Student: The target is a carboxymuconolactone decarboxylase-like domain-containing protein.

Target sequence: MTENDKPKDELLAKGLAMMDEVYGPGVSDMTAMVADYPYPGETVRHLFGEIWNRPHLSIRDRRLLVLGATAMLGRPDLVEVQVRGAILNNELDDNQLEEVALQLAFYAGWGNTTAVWKGIQEAKKKVAEERAAQAKT

Starting binder sequence: SDELVEEVRARLAKLNGGKPVDLKIRSAKEAAEVAQYINPMEVVMKLFFGDPDDPEMDKEILHANLNKAVELMRERLEEMRQ

This is the structural model for those sequences.
């Protein structure tokens, strides 16, 4: 049996590594479980392996664009995912997170931005709880 | 400590379409360990599978992923108990 580490899926490996950088540790392992399906697999390879890996915008800059787009969906759970990544990477402090909500209220509307604010609070709560649990070990 | 265990059970149930997950969690330390698997799993679910609060979440792929993750959690808890 030939051990084949060939680069035929190098883009997948780059994408999985980028997902850990964007969303936090362990995400690549859970994503790998679904990467054999066409839609998640193409998302990992191209969105994360290529687009997020491009040099001209930082992960932080790209996250702010995604937060803006996500705000239009009114989904606090998707905002929470992004803000969790931002907190873990030290991309946005508490004041900057408040500015995100304030700025978006005037572009995405106050209803959608309530979901943004809720997602921010939930991410902050969960990361604080994770850090407290880790400190006990 | 019962608060953390119950919180983790609720998060697992939400990932499992509202149904309890067959995983014995016997302490706050075990619950904290299980949370390490839940955190990234919730991320993947939200990114690829939609709102976990949707009562009509009947996705074969998500269910298969949950089962794989639960087996990893079970193995980890068994290691901690030795």
């Amino acid at each position: 049996m030939t051990e084949n580490d060939k680069p035929k899926d190098e883009l997948l490996a780059k994408g999985l590594a980028m997902m850990d950088e964007v969303y936090g540790p362990g995400v690549s392992d859970m994503t790998a479980m679904v990467a054999d399906y066409p839609y998640p697999g193409e998302t990992v390879r191209h969105l994360f392996g290529e687009i997020w890996n491009r040099p001209h915008l930082s992960i932080r800059d790209r996250r702010l664009l995604v937060l803006g787009a996500t705000a239009m969906l009114g989904r606090p759970d998707l905002v929470e995912v992004q803000v969790r990544g931002a907190i873990l990477n030290n991309e946005l402090d508490d004041n900057q997170l408040e500015e995100v909500a304030l700025q978006l209220a005037f572009y995405a509307g106050w209803g959608n931005t309530t979901a943004v604010w809720k997602g921010i609070q939930e991410a902050k709560k969960k990361v604080a709880e994770e850090r407290a649990a880790q400190a006990k070990t | 400590s019962d608060e953390l265990v119950e919180e983790v059970r609720a998060r697992l149930a939400k990932l499992n379409g509202g149904k309890p997950v067959d995983l014995k969690i016997r302490s706050a330390k075990e619950a904290a360990e299980v949370a390490q698997y839940i955190n990234p799993m919730e991320v993947v679910m939200k990114l690829f599978f939609g709102d976990p609060d949707d009562p009509e979440m009947d996705k074969e792929i998500l269910h298969a992923n949950l089962n794989k993750a639960v087996e990893l959690m079970r193995e980890r808890l068994e290691e901690m108990r030795q």

All structures and outcomes here come from a model's predictions, with nothing measured in a lab.

What would you expect from V43I with I61T?

Tutor: Expect roughly unchanged binding, so the start remains the running best. In the binder's second helix, Ile43 keeps valine's contacts with target Tyr23 and Val27 and adds Val81. In its third helix, Thr61 only grazes target Tyr37, where isoleucine packed. The gain and loss may cancel.

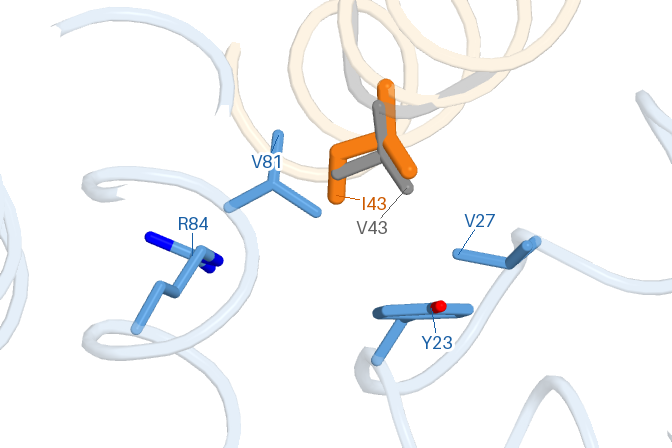
V43I, with the old side chain gray, the new one orange, and target Tyr23, Val27, Val81 and Arg84 blue. These views use one predicted model apiece and draw its polar contacts as dashes; the text goes by what most predictions agree on, which may be fewer bonds.

Student: Explain what V44Y with G50R does to binding.

Tutor: It impairs predicted binding, so neither stays. Binder Tyr44, in the second helix, meets target Met30 and Thr31 as valine did, while loop residue Arg50 brings positive charge near target Arg75. Crowding or repulsion could be responsible.

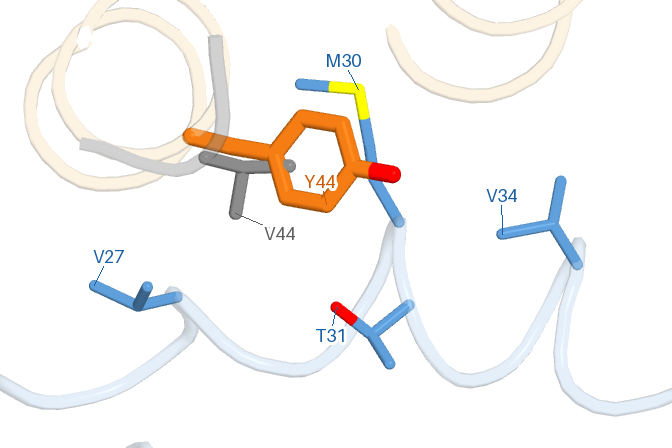
V44Y beside target Val27, Met30, Thr31 and Val34.

Student: Does the D51H mutant retain less affinity than the running best?

Tutor: No, it is predicted to hold more and becomes the running best. Binder Asp51 sits in a loop near target Asp77, and both are negative. Histidine packs against that aspartate instead, plausibly easing repulsion in this setting.

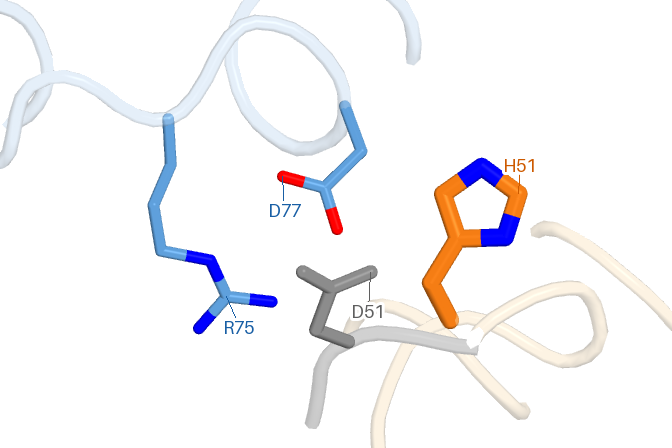
D51H near target Arg75 and Asp77.

Student: Is it true that H51D with K68L would leave binding unaffected?

Tutor: No, modelled binding drops, and both are set aside. Binder Asp51 loses histidine's contact with target Asp77. In the third helix, Leu68 still touches target Met33, but its side chain cannot make lysine's hydrogen bond to that residue's backbone. Either loss could matter.

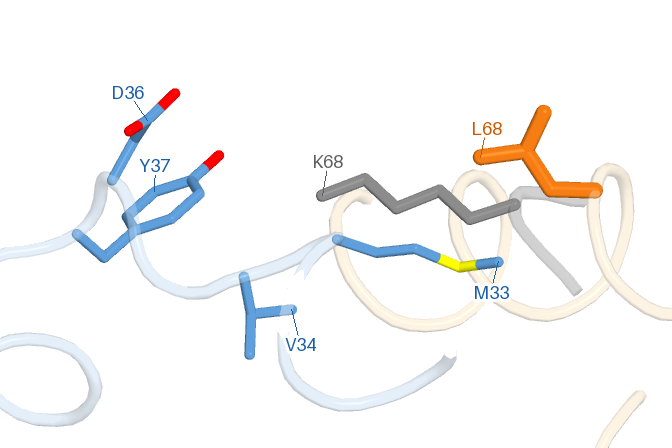
K68L with target Met33, Val34, Asp36 and Tyr37.

Student: Before I order A32Q, does it hurt binding?

Tutor: Yes, predicted binding suffers, so alanine stays. In the second helix, Gln32 keeps the contact with target Thr137 and adds Ala133, which doesn't explain a decline. Losses elsewhere might, including binder Lys68's hydrogen bond to target Met33.

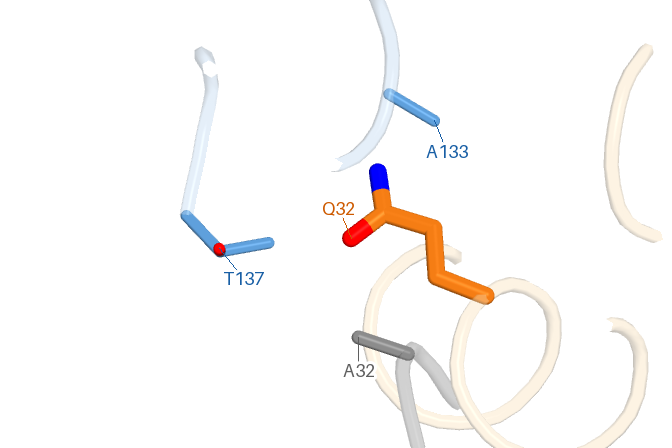
A32Q beside target Ala133 and Thr137.

Student: What would you expect from F48L?

Tutor: Expect much weaker binding, so phenylalanine stays. Binder Phe48, in the second helix, rests against target Tyr39, Pro40 and Thr43, while leucine misses Tyr39. The broad aromatic ring probably fills this site better.

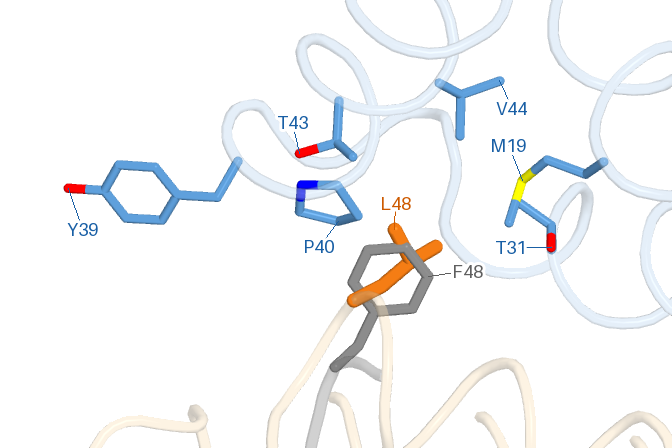
F48L among target Met19, Tyr39, Pro40 and Thr43.

Student: Explain what V44I does.

Tutor: It impairs computed binding and is dropped. Binder Ile44 retains valine's contacts with target Met30 and Thr31 and also reaches Val34. The contacts alone don't account for this, though the site may be too snug for another carbon.

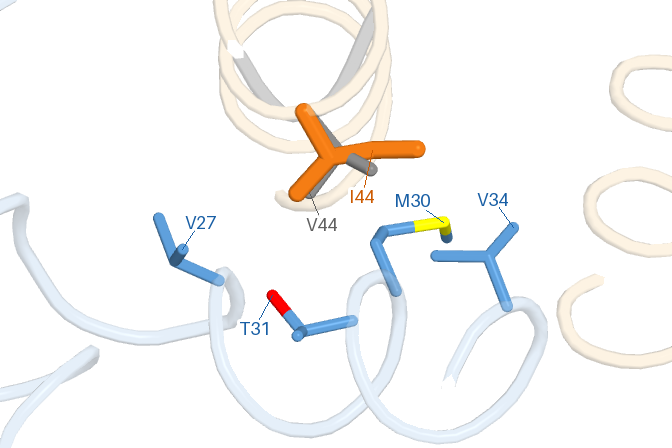
V44I against target Val27, Met30, Thr31 and Val34.

Student: Does the mutant with A32E and P40N retain less affinity than the running best?

Tutor: No, its predicted affinity is higher, and both changes carry forward. Where alanine touched target Thr137, Glu32 lies along Glu130 to Ala133, hydrogen-bonding to the backbone of Ala132 and Ala133. In the same binder helix, Pro40 packed against target Gly26 and Val27. Asn40 keeps Val27, and its amide adds hydrogen bonds to target Arg84 and the Pro25 backbone. Either change could supply the benefit.

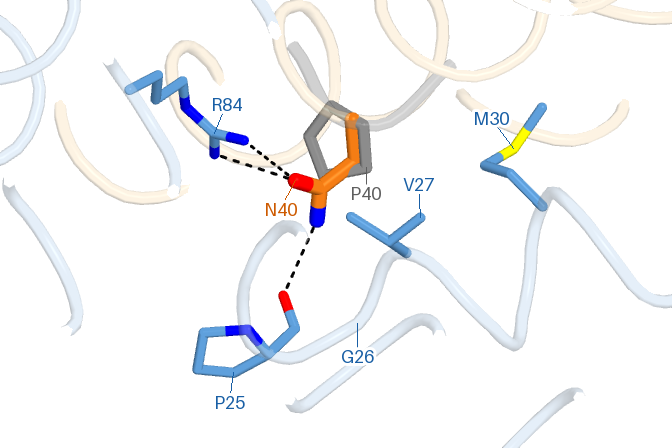
P40N with target Pro25, Gly26, Val27 and Arg84.

Student: Would V34I leave binding unaffected?

Tutor: No, predicted binding falls, so valine stays. At binder position 34, in the second helix, neither side chain steadily touches the target. The salt bridge from binder Arg11 to target Glu129 disappears, suggesting an indirect effect.

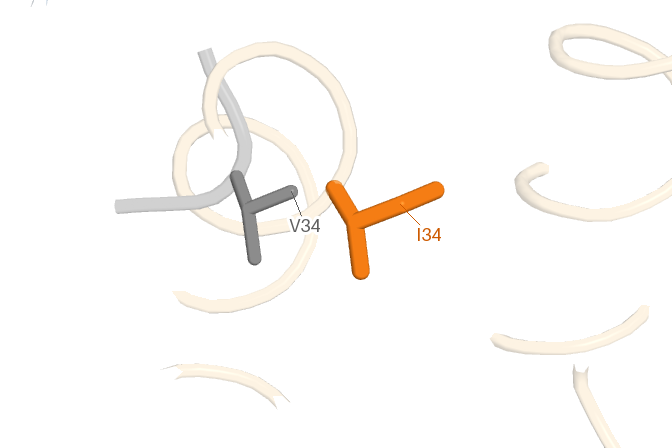
V34I, with no target residue close enough to draw.

Student: Before I order V44L with K46Y, does that hurt binding?

Tutor: Yes, modelled binding suffers badly, and neither is kept. Binder Leu44 holds target Met30 and Thr31 but loses Val34, which valine now reaches. On the same helix, Tyr46 gives up lysine's salt bridge to target Glu80 and contact with Asp77, gaining Tyr23, Leu78 and a hydrogen bond to Gln82. Removing positive charge beside two acids may be costly, though leucine could share the blame.

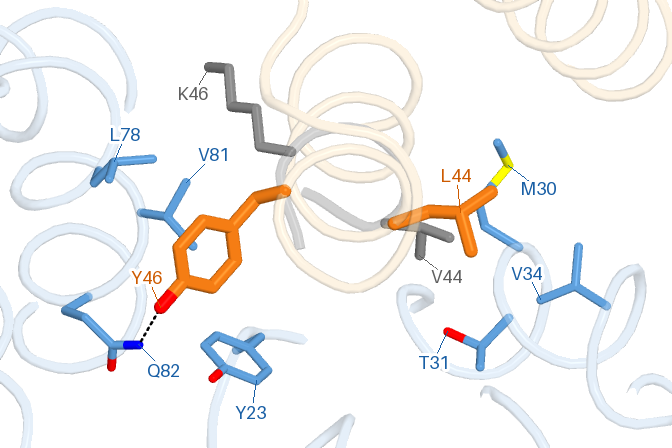
K46Y and V44L with target Tyr23, Met30, Thr31, Leu78, Val81 and Gln82.

Student: What would you expect from Y37M with H51D?

Tutor: Expect stronger binding, making this the running best. In the second helix, binder Tyr37 has no steady partner by now, whereas flexible, nonpolar Met37 settles against target Met30. Binder Asp51 touches target Asp77 as histidine did, despite the matching charges. Methionine may be the helpful change, but it isn't tried alone, and histidine is evidently dispensable here.

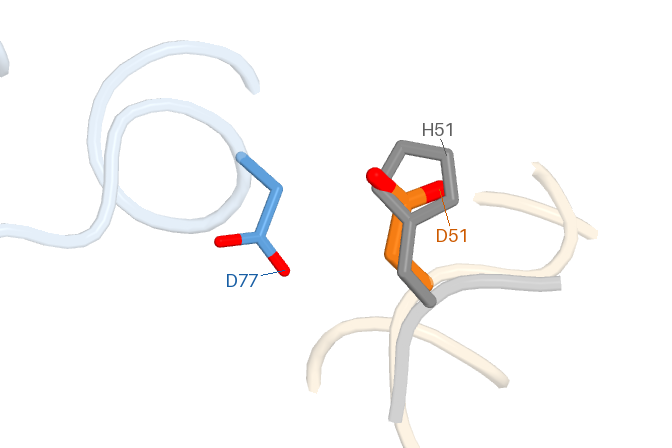
H51D next to target Asp77.

Student: Explain what M41F does.

Tutor: It leaves predicted binding about the same, so methionine remains. Binder Met41, in the second helix, touches target Met30. Phenylalanine also reaches Met33, apparently fitting this greasy surface without any advantage.

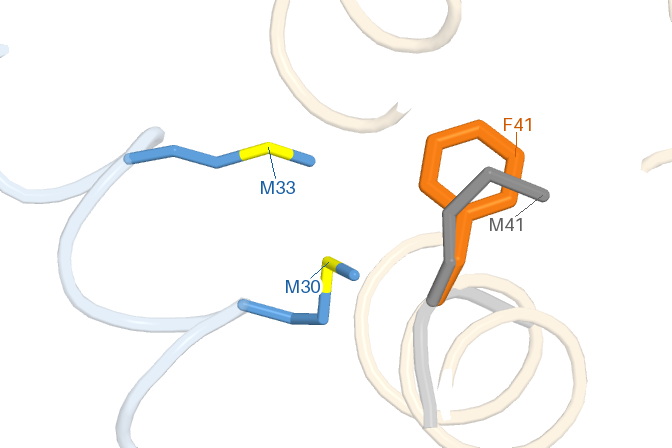
M41F beside target Met30 and Met33.

Student: Does the K24D mutant retain less affinity than the running best?

Tutor: No, computed affinity is similar, and lysine stays. Neither residue at this binder loop position has a lasting target contact, which probably explains why reversing the charge matters little.

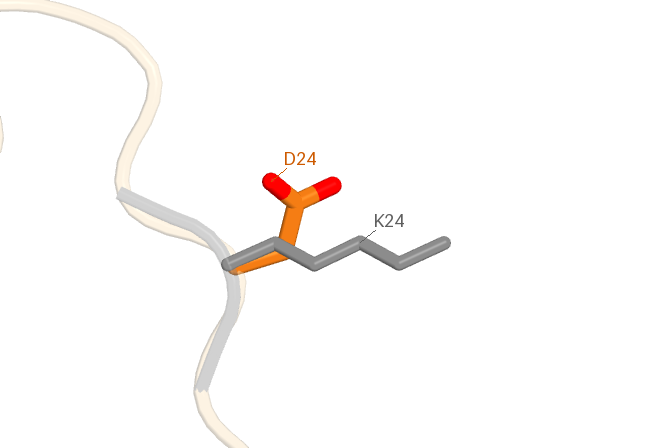
K24D, with no target residue within drawing distance.

Student: Is it true that M41Y with V43Y would leave binding unaffected?

Tutor: No, predicted binding drops steeply, and both are discarded. Binder Tyr41 touches target Met30 and Met33, as the tolerated phenylalanine did. Binder Tyr43 keeps target Val81 and gains Arg84 but leaves Tyr23 and Val27. That suggests a ring is too bulky for valine's niche, although the pair doesn't isolate it.

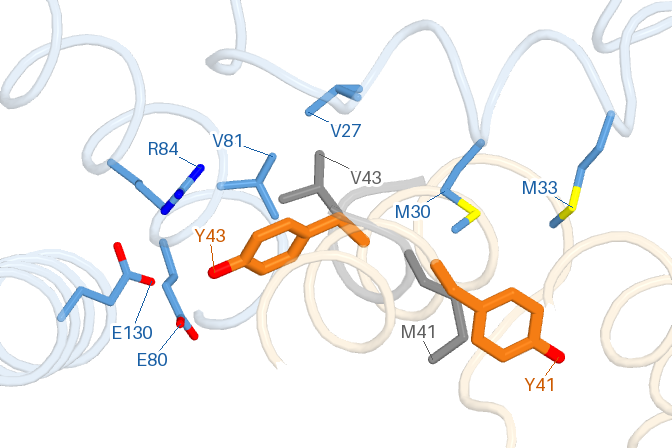
V43Y and M41Y with target Val27, Met30, Met33, Val81 and Arg84.

Student: Before I order K24E with L72K, does that hurt binding?

Tutor: No, it is predicted to be essentially neutral, and the running best stands. Binder position 24 still has no steady partner. In the third helix, Leu72 packs against target Met30 and Met33, while lysine merely brushes Asp29 and Met33, so that packing seems expendable.

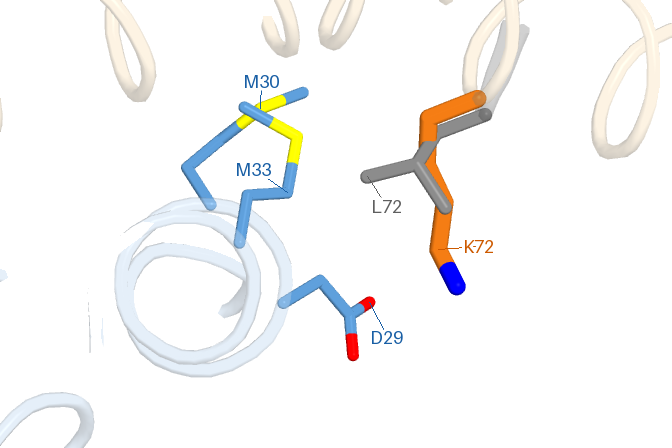
L72K near target Asp29, Met30 and Met33.

Student: What would you expect from N40I with K46T?

Tutor: Expect weaker binding, so neither carries forward. Binder Ile40 gains target Met30 but forfeits the hydrogen bond to Pro25's backbone. Binder Thr46 gains target Leu78 but loses the Glu80 salt bridge. Extra packing apparently fails to replace these polar links.

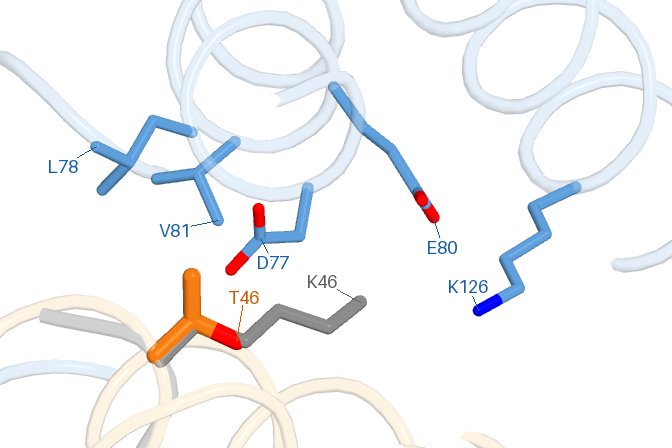
K46T among target Asp77, Leu78, Glu80, Val81 and Lys126.

Student: Which design is best overall?

Tutor: The one carrying A32E, Y37M and P40N, with position 51 back to aspartate. Its predicted binding is far better than the start's, and its interface is modelled confidently.

Final sequence: SDELVEEVRARLAKLNGGKPVDLKIRSAKEAEEVAQMINNMEVVMKLFFGDPDDPEMDKEILHANLNKAVELMRERLEEMRQ

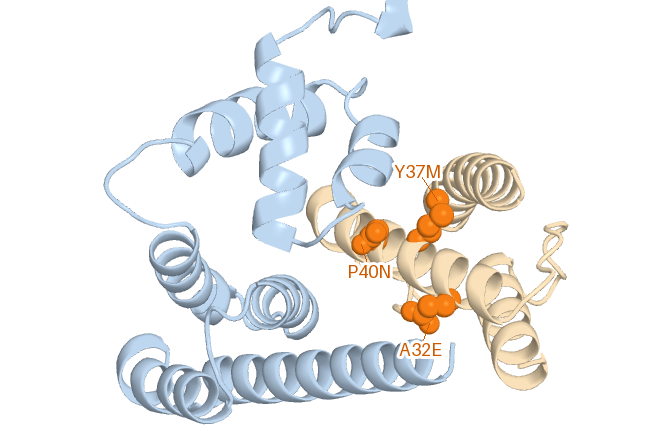
The final complex, with the target pale blue, the binder pale orange and side chains that differ from the start as orange spheres.

Student: What does this target want from a binder?

Tutor: The predictions favor a closely fitted, nonpolar face on the binder's second helix. The clearest preferences are aromatic Phe48 against target Pro40 and Thr43, and small Val44 against target Met30 and Thr31. Binder position 41 accepts methionine or phenylalanine.

Paired changes suggest, less certainly, valine or isoleucine at binder position 43 and methionine at 37. They also favor polar partners around that face: Glu32 by target Gln134, Asn40 at the target's Pro25 backbone, and Lys46 opposite target Glu80.

On the binder, the predictions argue against enlarging Val44 or Val34, shrinking Phe48 or placing glutamine at 32, and probably against tyrosine at 43 or losing Lys46's charge. An added contact alone is no assurance of better predicted binding.